# Nanobody side chains at a head-tail adaptor interface

The target is the head-tail adaptor protein from Andrewesvirinae.

Target sequence: MTQSGLLDRRIELGNIKWVTDDEGFQQQVFVPFAKPWAQIKNSEEPVEINDGKETVTVERVTFKIYYREGITKAMLVRYNKKEYQINGIFNPNFRNEYLILTASTENSRGNIASTGDQNG

Starting nanobody, numbered sequentially along the chain: EVQLVESGGGLVKPGGSLRLSCAASGRLFGLLIMAWFRQAPGKEREFVSAIGVNGGTQYADSVKGRFTISRDNAKNSLYLQMNSLRAEDTAVYYCAASRIFFSPIRNEKMDYWGQGTLVTVSS

Predicted complex (target, then binder):
């Protein structure tokens, strides 16, 4: 087996549930569904917003995993302390061998120094 | 930066309906948890409804079954359809957003706030 395309990163797939905390406030919690191995390919691109000339950086990622049932776009991927919203789920040639999950998250940056320790 | 602008408030009779809108700046609107809060005169601002990035919704008990929250990510807009309005629904309604998926939905934890829109339910 060639090692090109190796699934070498651990990710979490999970559901979001609403709960009421000890103080009576609503919040979402991440409920793990699966922890598959994935091949990860990512890119960052500037994206204009509001037609008003604001620019943010969007991180776009594909997660290639072995095929499994039960994955939906209502789930999130958690990796490297970031949460990614799943935008698409692709089963190449409908062969049930792999799934390609397309996902995104906002990647905000400060104007002076990296602030990558503040995840949304 | 995210800016939120509410609209759709007004005067309505008990039993009537009103639809609030909140326009958000930002292409990444779909990555925000969105919520409505309200503040009646002389009271603390209270939670009304929230909608998560995945479309899941939550409602305060006092509005459950009468209010419906929704979002349109293509239009960067949040909505609150308010039916069967009562006098106790009179308040300034605020649109709010959070970038933190797993933080409590409460006043001090929301990252962005609108200016509010007044809803008056009166005979």
């Amino acid at each position: 087996m060639t090692q090109s395309g190796l699934l070498d990163r651990r990710i979490e797939l999970g559901n979001i549930k609403w709960v009421t905390d000890d103080e009576g406030f609503q919040q979402q919690v991440f409920v793990p569904f699966a922890k598959p191995w994935a091949q990860i390919k990512n890119s960052e691109e500037p994206v204009e917003i509001n037609d008003g000339k604001e620019t943010v950086t969007v991180e776009r990622v594909t997660f290639k995993i072995y095929y499994r049932e039960g994955i939906t776009k209502a789930m999130l991927v958690r990796y490297n302390k970031k949460e990614y919203q799943i935008n698409g789920i692709f089963n190449p040639n409908f062969r049930n061998e792999y799934l390609i999950l397309t996902a995104s998250t906002e990647n905000s940056r400060g104007n002076i120094a990296s602030t990558g320790d503040q995840n949304g | 930066e995210v800016q939120l602008v509410e609209s759709g408030g007004g005067l309505v009779k008990p039993g009537g309906s009103l639809r609030l809108s909140c326009a958000a700046s930002g292409r990444l609107f779909g990555l925000l948890i969105m919520a409505w809060f309200r503040q009646a005169p002389g009271k603390e601002r209270e939670f009304v409804s929230a909608i998560g990035v995945n479309g899941g919704t939550q409602y305060a008990d006092s509005v459950k079954g009468r209010f419906t929250i929704s979002r349109d990510n293509a239009k960067n807009s949040l909505y609150l359809q308010m039916n069967s309005l009562r006098a106790e629904d009179t308040a300034v309604y605020y649109c709010a957003a959070s970038r933190i998926f797993f933080s409590p939905i409460r006043n001090e934890k929301m990252d962005y706030w609108g200016q509010g829109t007044l809803v008056t339910v009166s005979s």

All structures and outcomes here are computed predictions, plausible but untested by experiment.

## The CDR loops against the target's strands

The first candidate carries p.Arg106Trp in the binder's CDR3, where arginine forms a salt bridge with target Glu23 and rests against Phe25. The result is a predicted loss against the starting design, and the variant cannot be placed reliably on the target. Tryptophan might suit an aromatic neighbour, but it probably cannot make up for the missing charge pair.

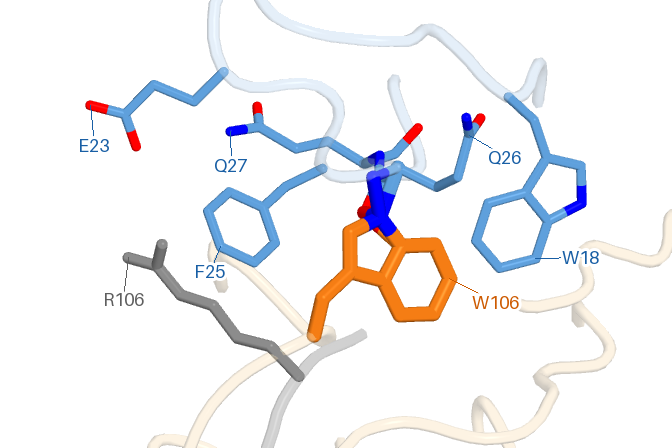
Binder p.Arg106Trp, with the old side chain gray, the new one orange, and target residues including Glu23 and Phe25 blue. Throughout, dashed lines are the polar contacts of just the one model drawn; only those that persist from model to model count as bonds in the text.

Next comes p.Leu31Asn/p.Gly52Leu. In CDR1, Leu31 lies against target Thr105 and Glu106, while Gly52 in CDR2 grazes target Trp18 and Gln28. The pair underperforms in silico and yields no trustworthy binding geometry. Lost nonpolar contact at 31 or crowding at 52 could be responsible, but the two cannot be separated here.

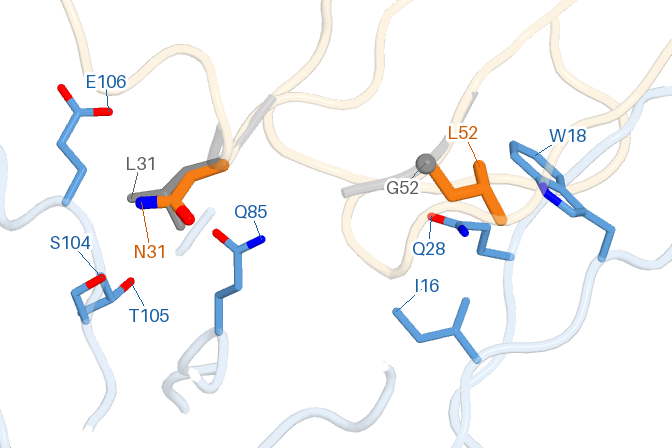
The p.Leu31Asn/p.Gly52Leu variant laid onto the earlier pose, near target Trp18, Gln28, Thr105 and Glu106.

The mutation p.Leu28Ile moves the branch point of a CDR1 side chain that contacts target Val56 and Glu106. Predicted affinity is essentially unchanged, so the start remains the running best. Isoleucine keeps only a glancing contact with Glu106, which suggests that leucine's exact fit matters little.

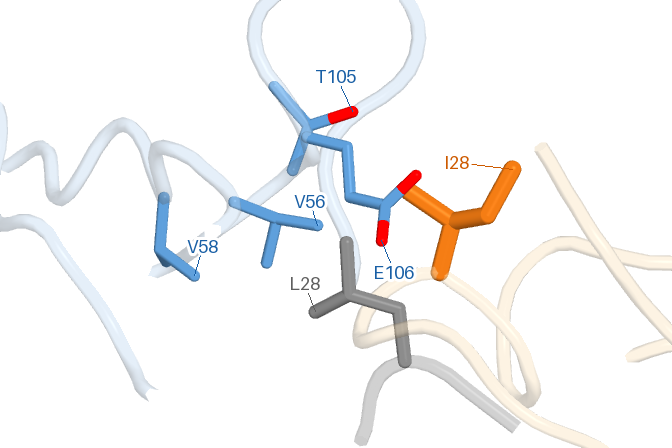
Binder p.Leu28Ile beside target Val56, Val58, Thr105 and Glu106.

In CDR3, p.Ser103Tyr replaces a small residue that brushes target Gln26 and Gln27. This is expected to reduce affinity. The modelled complex is too uncertain to show why, though the loop in this design may have trouble accommodating a ring.

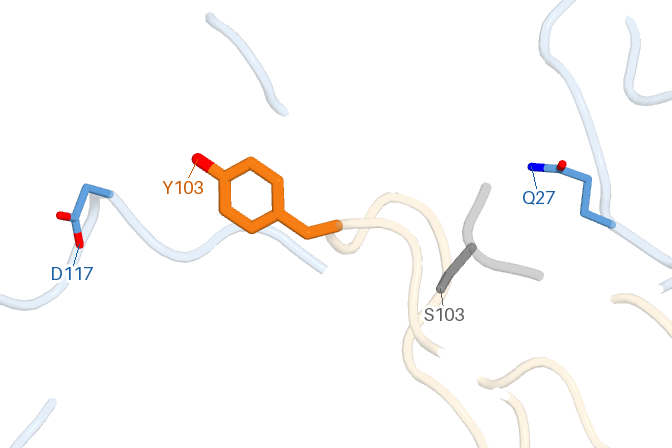
The p.Ser103Tyr variant laid onto the earlier pose, with target Gln27 and Asp117.

With p.Gly52Tyr, the CDR2 glycine that skims target Trp18 and Gln28 changes on its own. The candidate underperforms in silico, and its position on the target is unresolved. Both candidates with a bulky residue here fare poorly, so the site may need glycine's small size or backbone freedom.

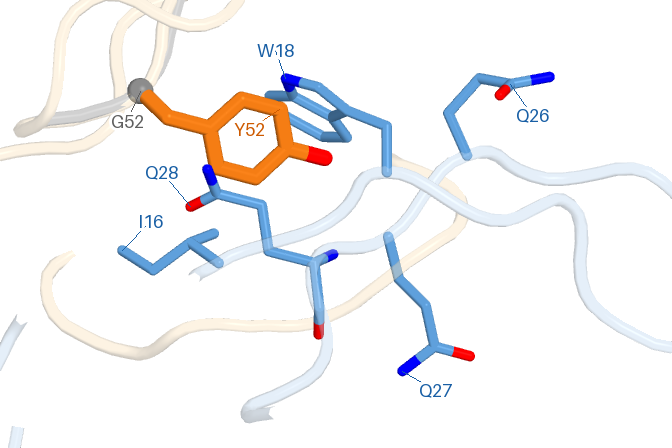
The p.Gly52Tyr variant laid onto the earlier pose, near target Trp18 and Gln28.

Back in CDR1, p.Leu28Phe puts a ring where leucine meets target Val56 and Glu106. A predicted loss follows, with no dependable picture of the new contacts. Since isoleucine is tolerated, the likely difficulty is phenylalanine's larger, flatter shape.

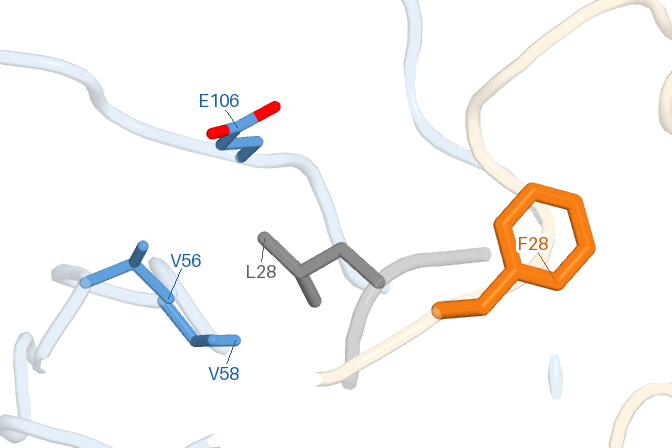
The p.Leu28Phe variant laid onto the earlier pose, with target Val56, Val58 and Glu106.

The mutation p.Ser103Lys brings a long, positively charged side chain to the CDR3 position that lightly touches target Gln26 and Gln27. It is expected to reduce affinity, and no clear arrangement of the complex emerges. Lysine and tyrosine differ chemically but both exceed serine in size, hinting that bulk is unwelcome in the starting loop.

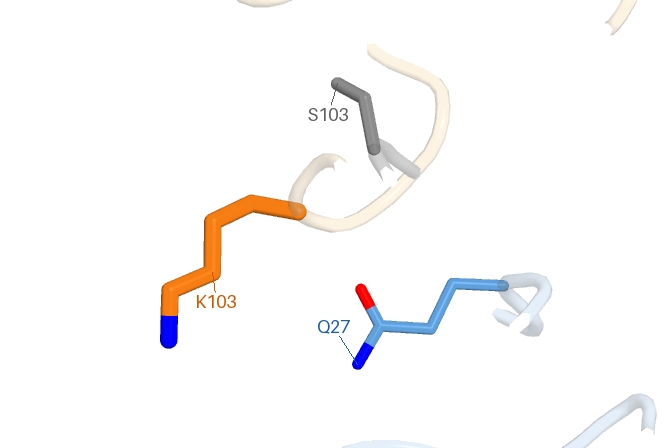
Binder p.Ser103Lys next to target Gln27.

Two CDR3 residues change in p.Arg99Val/p.Pro104Gln. Arg99 forms a salt bridge with target Glu106, and Pro104 sits against target Gln27. This candidate underperforms in silico and cannot be positioned with confidence. It removes both a charge pair and proline's restraint on the backbone, and either could account for the loss.

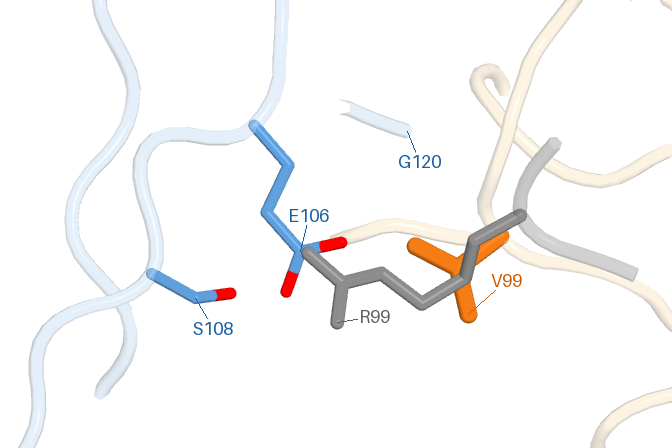
The p.Arg99Val mutation, with the variant laid onto the earlier pose, near target Glu106 and Ser108.

In CDR2, p.Asn54Tyr alters a residue that contacts target Ile16 and Ala74 and hydrogen-bonds to the backbone of Ala74, in a loop. The outcome is a predicted loss, leaving the start as the running best. Tyrosine's contacts are uncertain, but its long ring probably cannot reproduce the short amide's hydrogen bond.

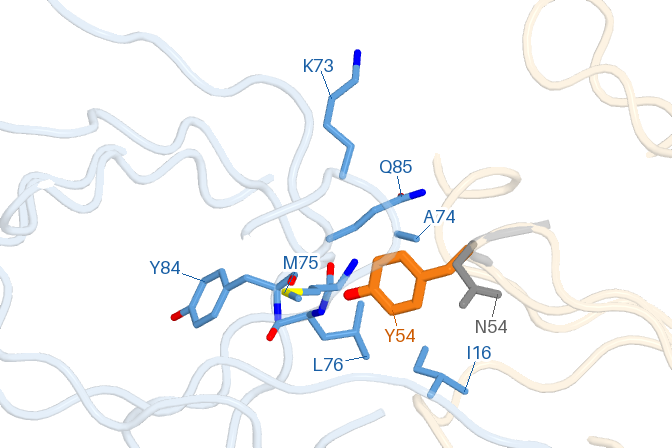
The p.Asn54Tyr variant laid onto the earlier pose, near target Ile16, Ala74 and Met75.

## CDR3 and the patch around target Gln85 and Glu106

The mutation p.Ile100Arg changes a CDR3 residue that has no consistent contact with the target. It brings a large predicted gain and becomes the running best, so later candidates carry it.

Arg100 itself only grazes target Gly110 and Asn111. Elsewhere, the backbone of binder Phe101 gains a hydrogen bond to target Gln28, and binder Glu1 comes near the similarly charged target Glu54. These contacts do not fully explain so large an effect. Arginine may suit an exposed position better than isoleucine and help the loop settle.

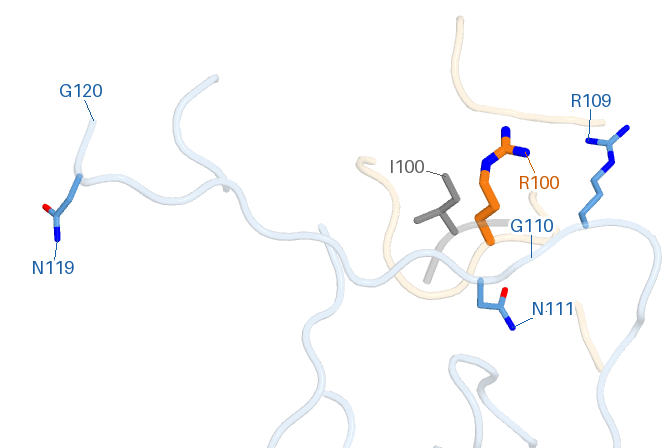
Binder p.Ile100Arg near target Arg109, Gly110 and Asn111.

In this design, binder Leu31 rests against target Gln85 and Glu106, and p.Leu31Val shortens it. The predicted loss is large. Valine retains just a faint contact with Gln85, the nanobody shifts, and binder Arg99 loses a hydrogen bond to target Ser108. Valine seems too short to reach across this patch, even though it is also hydrophobic.

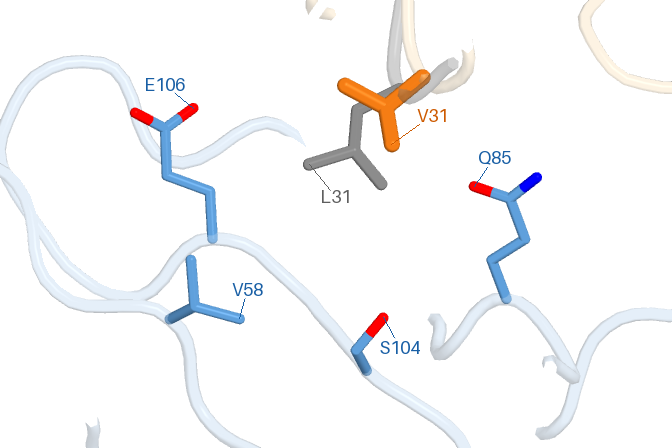
Binder p.Leu31Val facing target Val58, Gln85, Ser104 and Glu106.

With p.Arg106Tyr, a neutral ring replaces the CDR3 arginine that pairs with target Glu23 and leans on Phe25. The candidate underperforms by a wide margin in silico, with no reliable placement on the target. Tyrosine and tryptophan both lose here, supporting the inference that the positive charge matters.

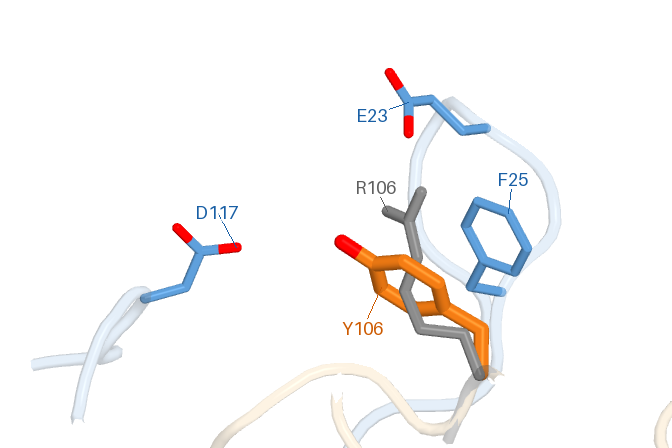
Binder p.Arg106Tyr beside target Glu23, Phe25 and Asp117.

The mutation p.Phe102Leu changes a CDR3 residue whose ring lies across target Gln28, Val29, Phe30, Leu76 and Glu83, and whose backbone hydrogen-bonds to target Gln27. It is expected to reduce affinity. On the target, leucine still reaches Gln28, Phe30 and Glu83 and adds Ile16, but gives up Val29, Leu76 and the hydrogen bond. A broad, flat ring probably covers these strands better.

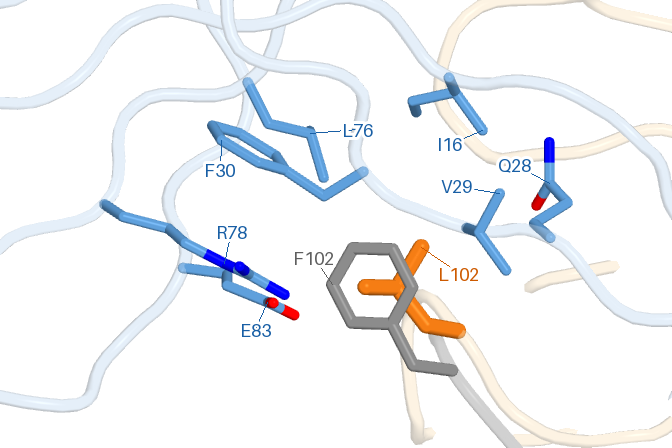
Binder p.Phe102Leu among target Ile16, Gln28, Val29, Phe30, Leu76 and Glu83.

Next, p.Leu31Phe enlarges the CDR1 leucine that touches target Gln85 and Glu106. This candidate far outperforms the running best in silico and takes its place.

Phe31 keeps both partners and extends to target Val58, Ser104 and Thr105. Binder Asn54 gains a hydrogen bond to the backbone of target Met75, and binder Glu1 no longer sits near target Glu54, although binder Asn54 and Pro104 lose contact with target Ile16 and Gln27, respectively. The trend from valine through leucine to phenylalanine suggests that this patch rewards a nonpolar side chain large enough to span it.

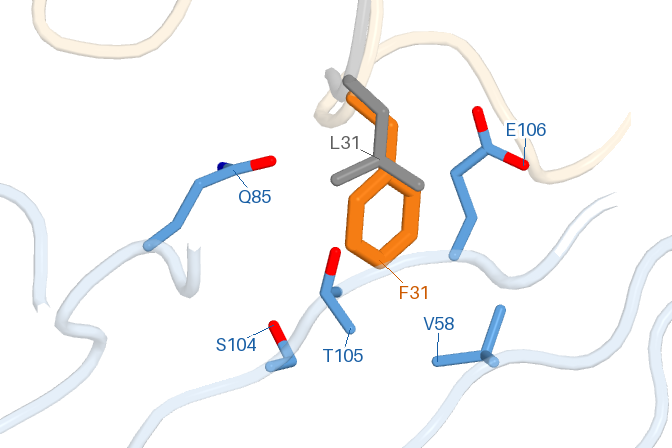
Binder p.Leu31Phe with target Val58, Gln85, Ser104, Thr105 and Glu106.

## Around target Ala74, Trp18 and Gln28

Binder Asn54 now nestles against target Ala74 and hydrogen-bonds to the backbones of Ala74 and Met75. Changing it with p.Asn54His gives a predicted loss. Histidine stays against Ala74 but makes neither bond. Together with the tyrosine result, this suggests that polarity alone is insufficient and that the target loop needs the amide's length and geometry.

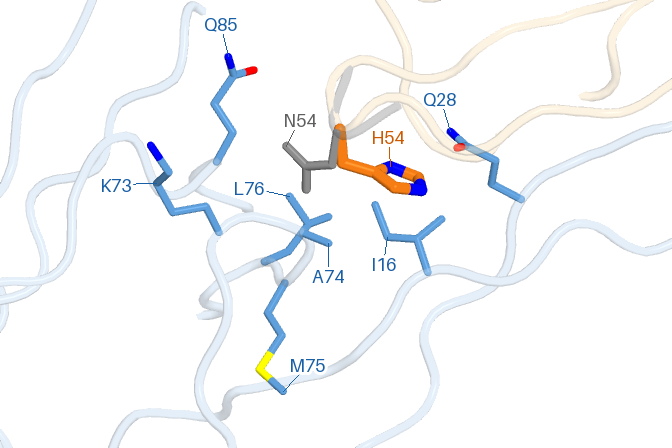
Binder p.Asn54His near target Lys73, Ala74, Met75 and Leu76.

In CDR1, p.Ile33Pro replaces a residue in only light contact with target Trp18 and Gln28. It is expected to reduce affinity sharply. Proline finds no lasting partner, and the nanobody moves, forming new backbone hydrogen bonds while binder Leu28 leaves target Val56 and binder Phe31 leaves target Val58. Proline restricts the backbone and lacks an amide hydrogen, so it may distort the structure that positions CDR1.

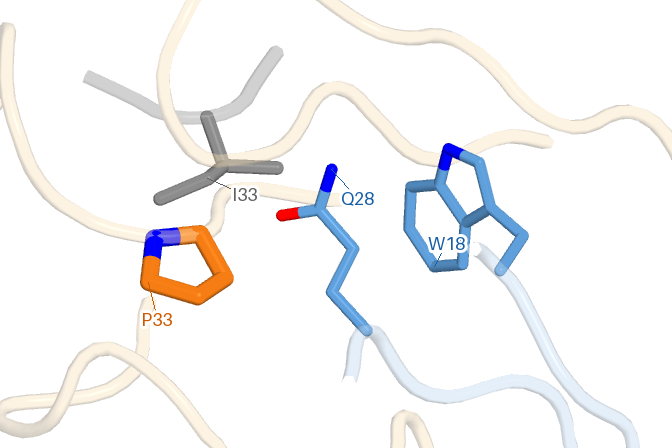
Binder p.Ile33Pro beside target Trp18 and Gln28.

The candidate p.Gln58Ser/p.Phe101Leu trims two side chains. In CDR2, Gln58 contacts target Trp18 and Gln26 and hydrogen-bonds to the latter. In CDR3, Phe101 lies against target Leu76, Glu83 and Gln85, with its backbone bonded to target Gln28. Together the mutations give a predicted gain, and both join the running best.

Ser58 keeps the Trp18 contact and the bond to Gln26. Leu101 keeps its backbone bond but now rests against target Arg109. Binder Phe102 and Pro104 re-engage target Gln27, while binder Asn54 recovers target Ile16 and loses its bond to Met75. Smaller side chains may let the loops sit more comfortably, but neither mutation can be credited alone.

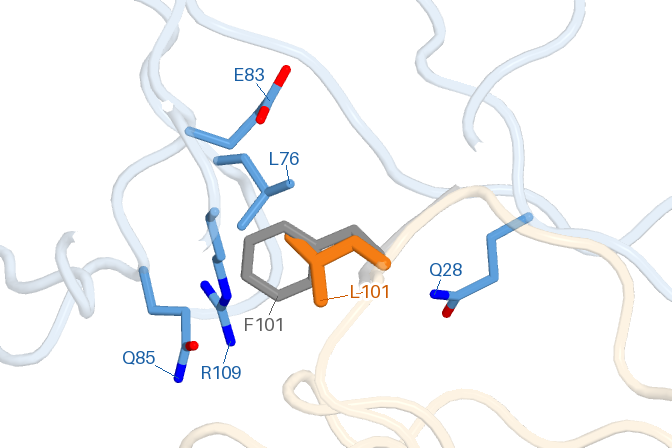
Binder p.Phe101Leu with target Gln28, Leu76, Glu83, Gln85 and Arg109.

On that background, p.Leu28Ile/p.Ser103Tyr revisits two mutations. Binder Leu28 touches target Val56, and binder Ser103 skims target Gln26, Gln27 and Asp117. The pair performs about equally in silico and is not carried forward. Ile28 keeps the Val56 contact, and Tyr103 only brushes Gln26 and Gln27. Tyrosine's earlier cost therefore seems to depend on the surrounding sequence, though the contacts do not show how.

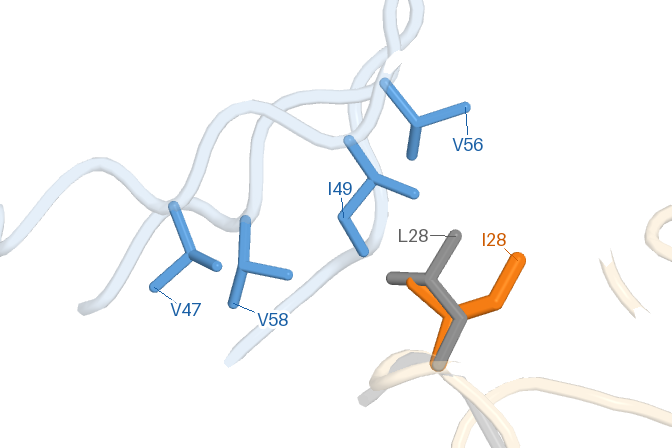
Binder p.Leu28Ile near target Val47, Ile49, Val56 and Val58.

## The whole interface

The best design overall carries p.Leu31Phe/p.Gln58Ser/p.Ile100Arg/p.Phe101Leu. It far outperforms the start in silico, and its interface is modelled with confidence.

Final sequence: EVQLVESGGGLVKPGGSLRLSCAASGRLFGFLIMAWFRQAPGKEREFVSAIGVNGGTSYADSVKGRFTISRDNAKNSLYLQMNSLRAEDTAVYYCAASRRLFSPIRNEKMDYWGQGTLVTVSS

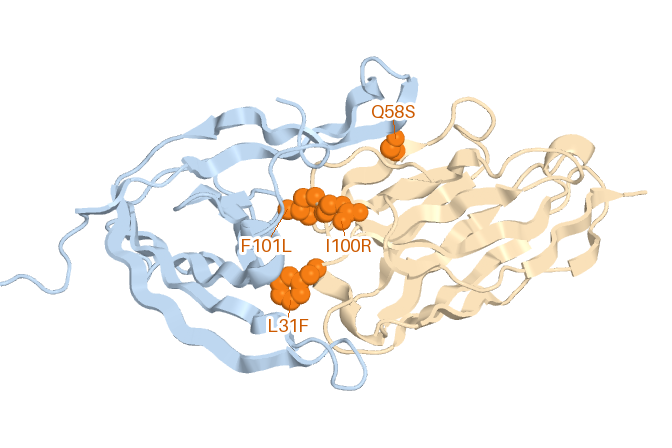
The whole final complex, with the target pale blue, the binder pale orange, and side chains that differ from the start as orange spheres.

The predictions favor a binder whose CDR3 follows the target strand from Gln26 to Gln28, held by backbone hydrogen bonds from binder residues 101, 102 and 105. They also favor aromatic rings at two sites: binder Phe31 across target Val58, Gln85 and Ser104 to Glu106, and binder Phe102 across target Gln28 to Phe30 and Glu83. Leucine does less well at both.

The preferred polar residues are specific. Binder position 106 favors arginine opposite target Glu23, and position 54 favors asparagine against the backbone of target Ala74. Arginine is strongly preferred to isoleucine at binder position 100, despite little direct contact. Binder Arg99, now paired with target Glu54, and Pro104 are best retained, while Ser58 and Leu101 are favored together, with the evidence in each case coming from a double mutation.

The predictions argue against rings at binder positions 54 and 106, bulk at Gly52, a short side chain at 31 and proline at 33. Position 28 accepts leucine or isoleucine beside target Val56 but disfavors phenylalanine, and enlarging binder Ser103 brings no predicted benefit.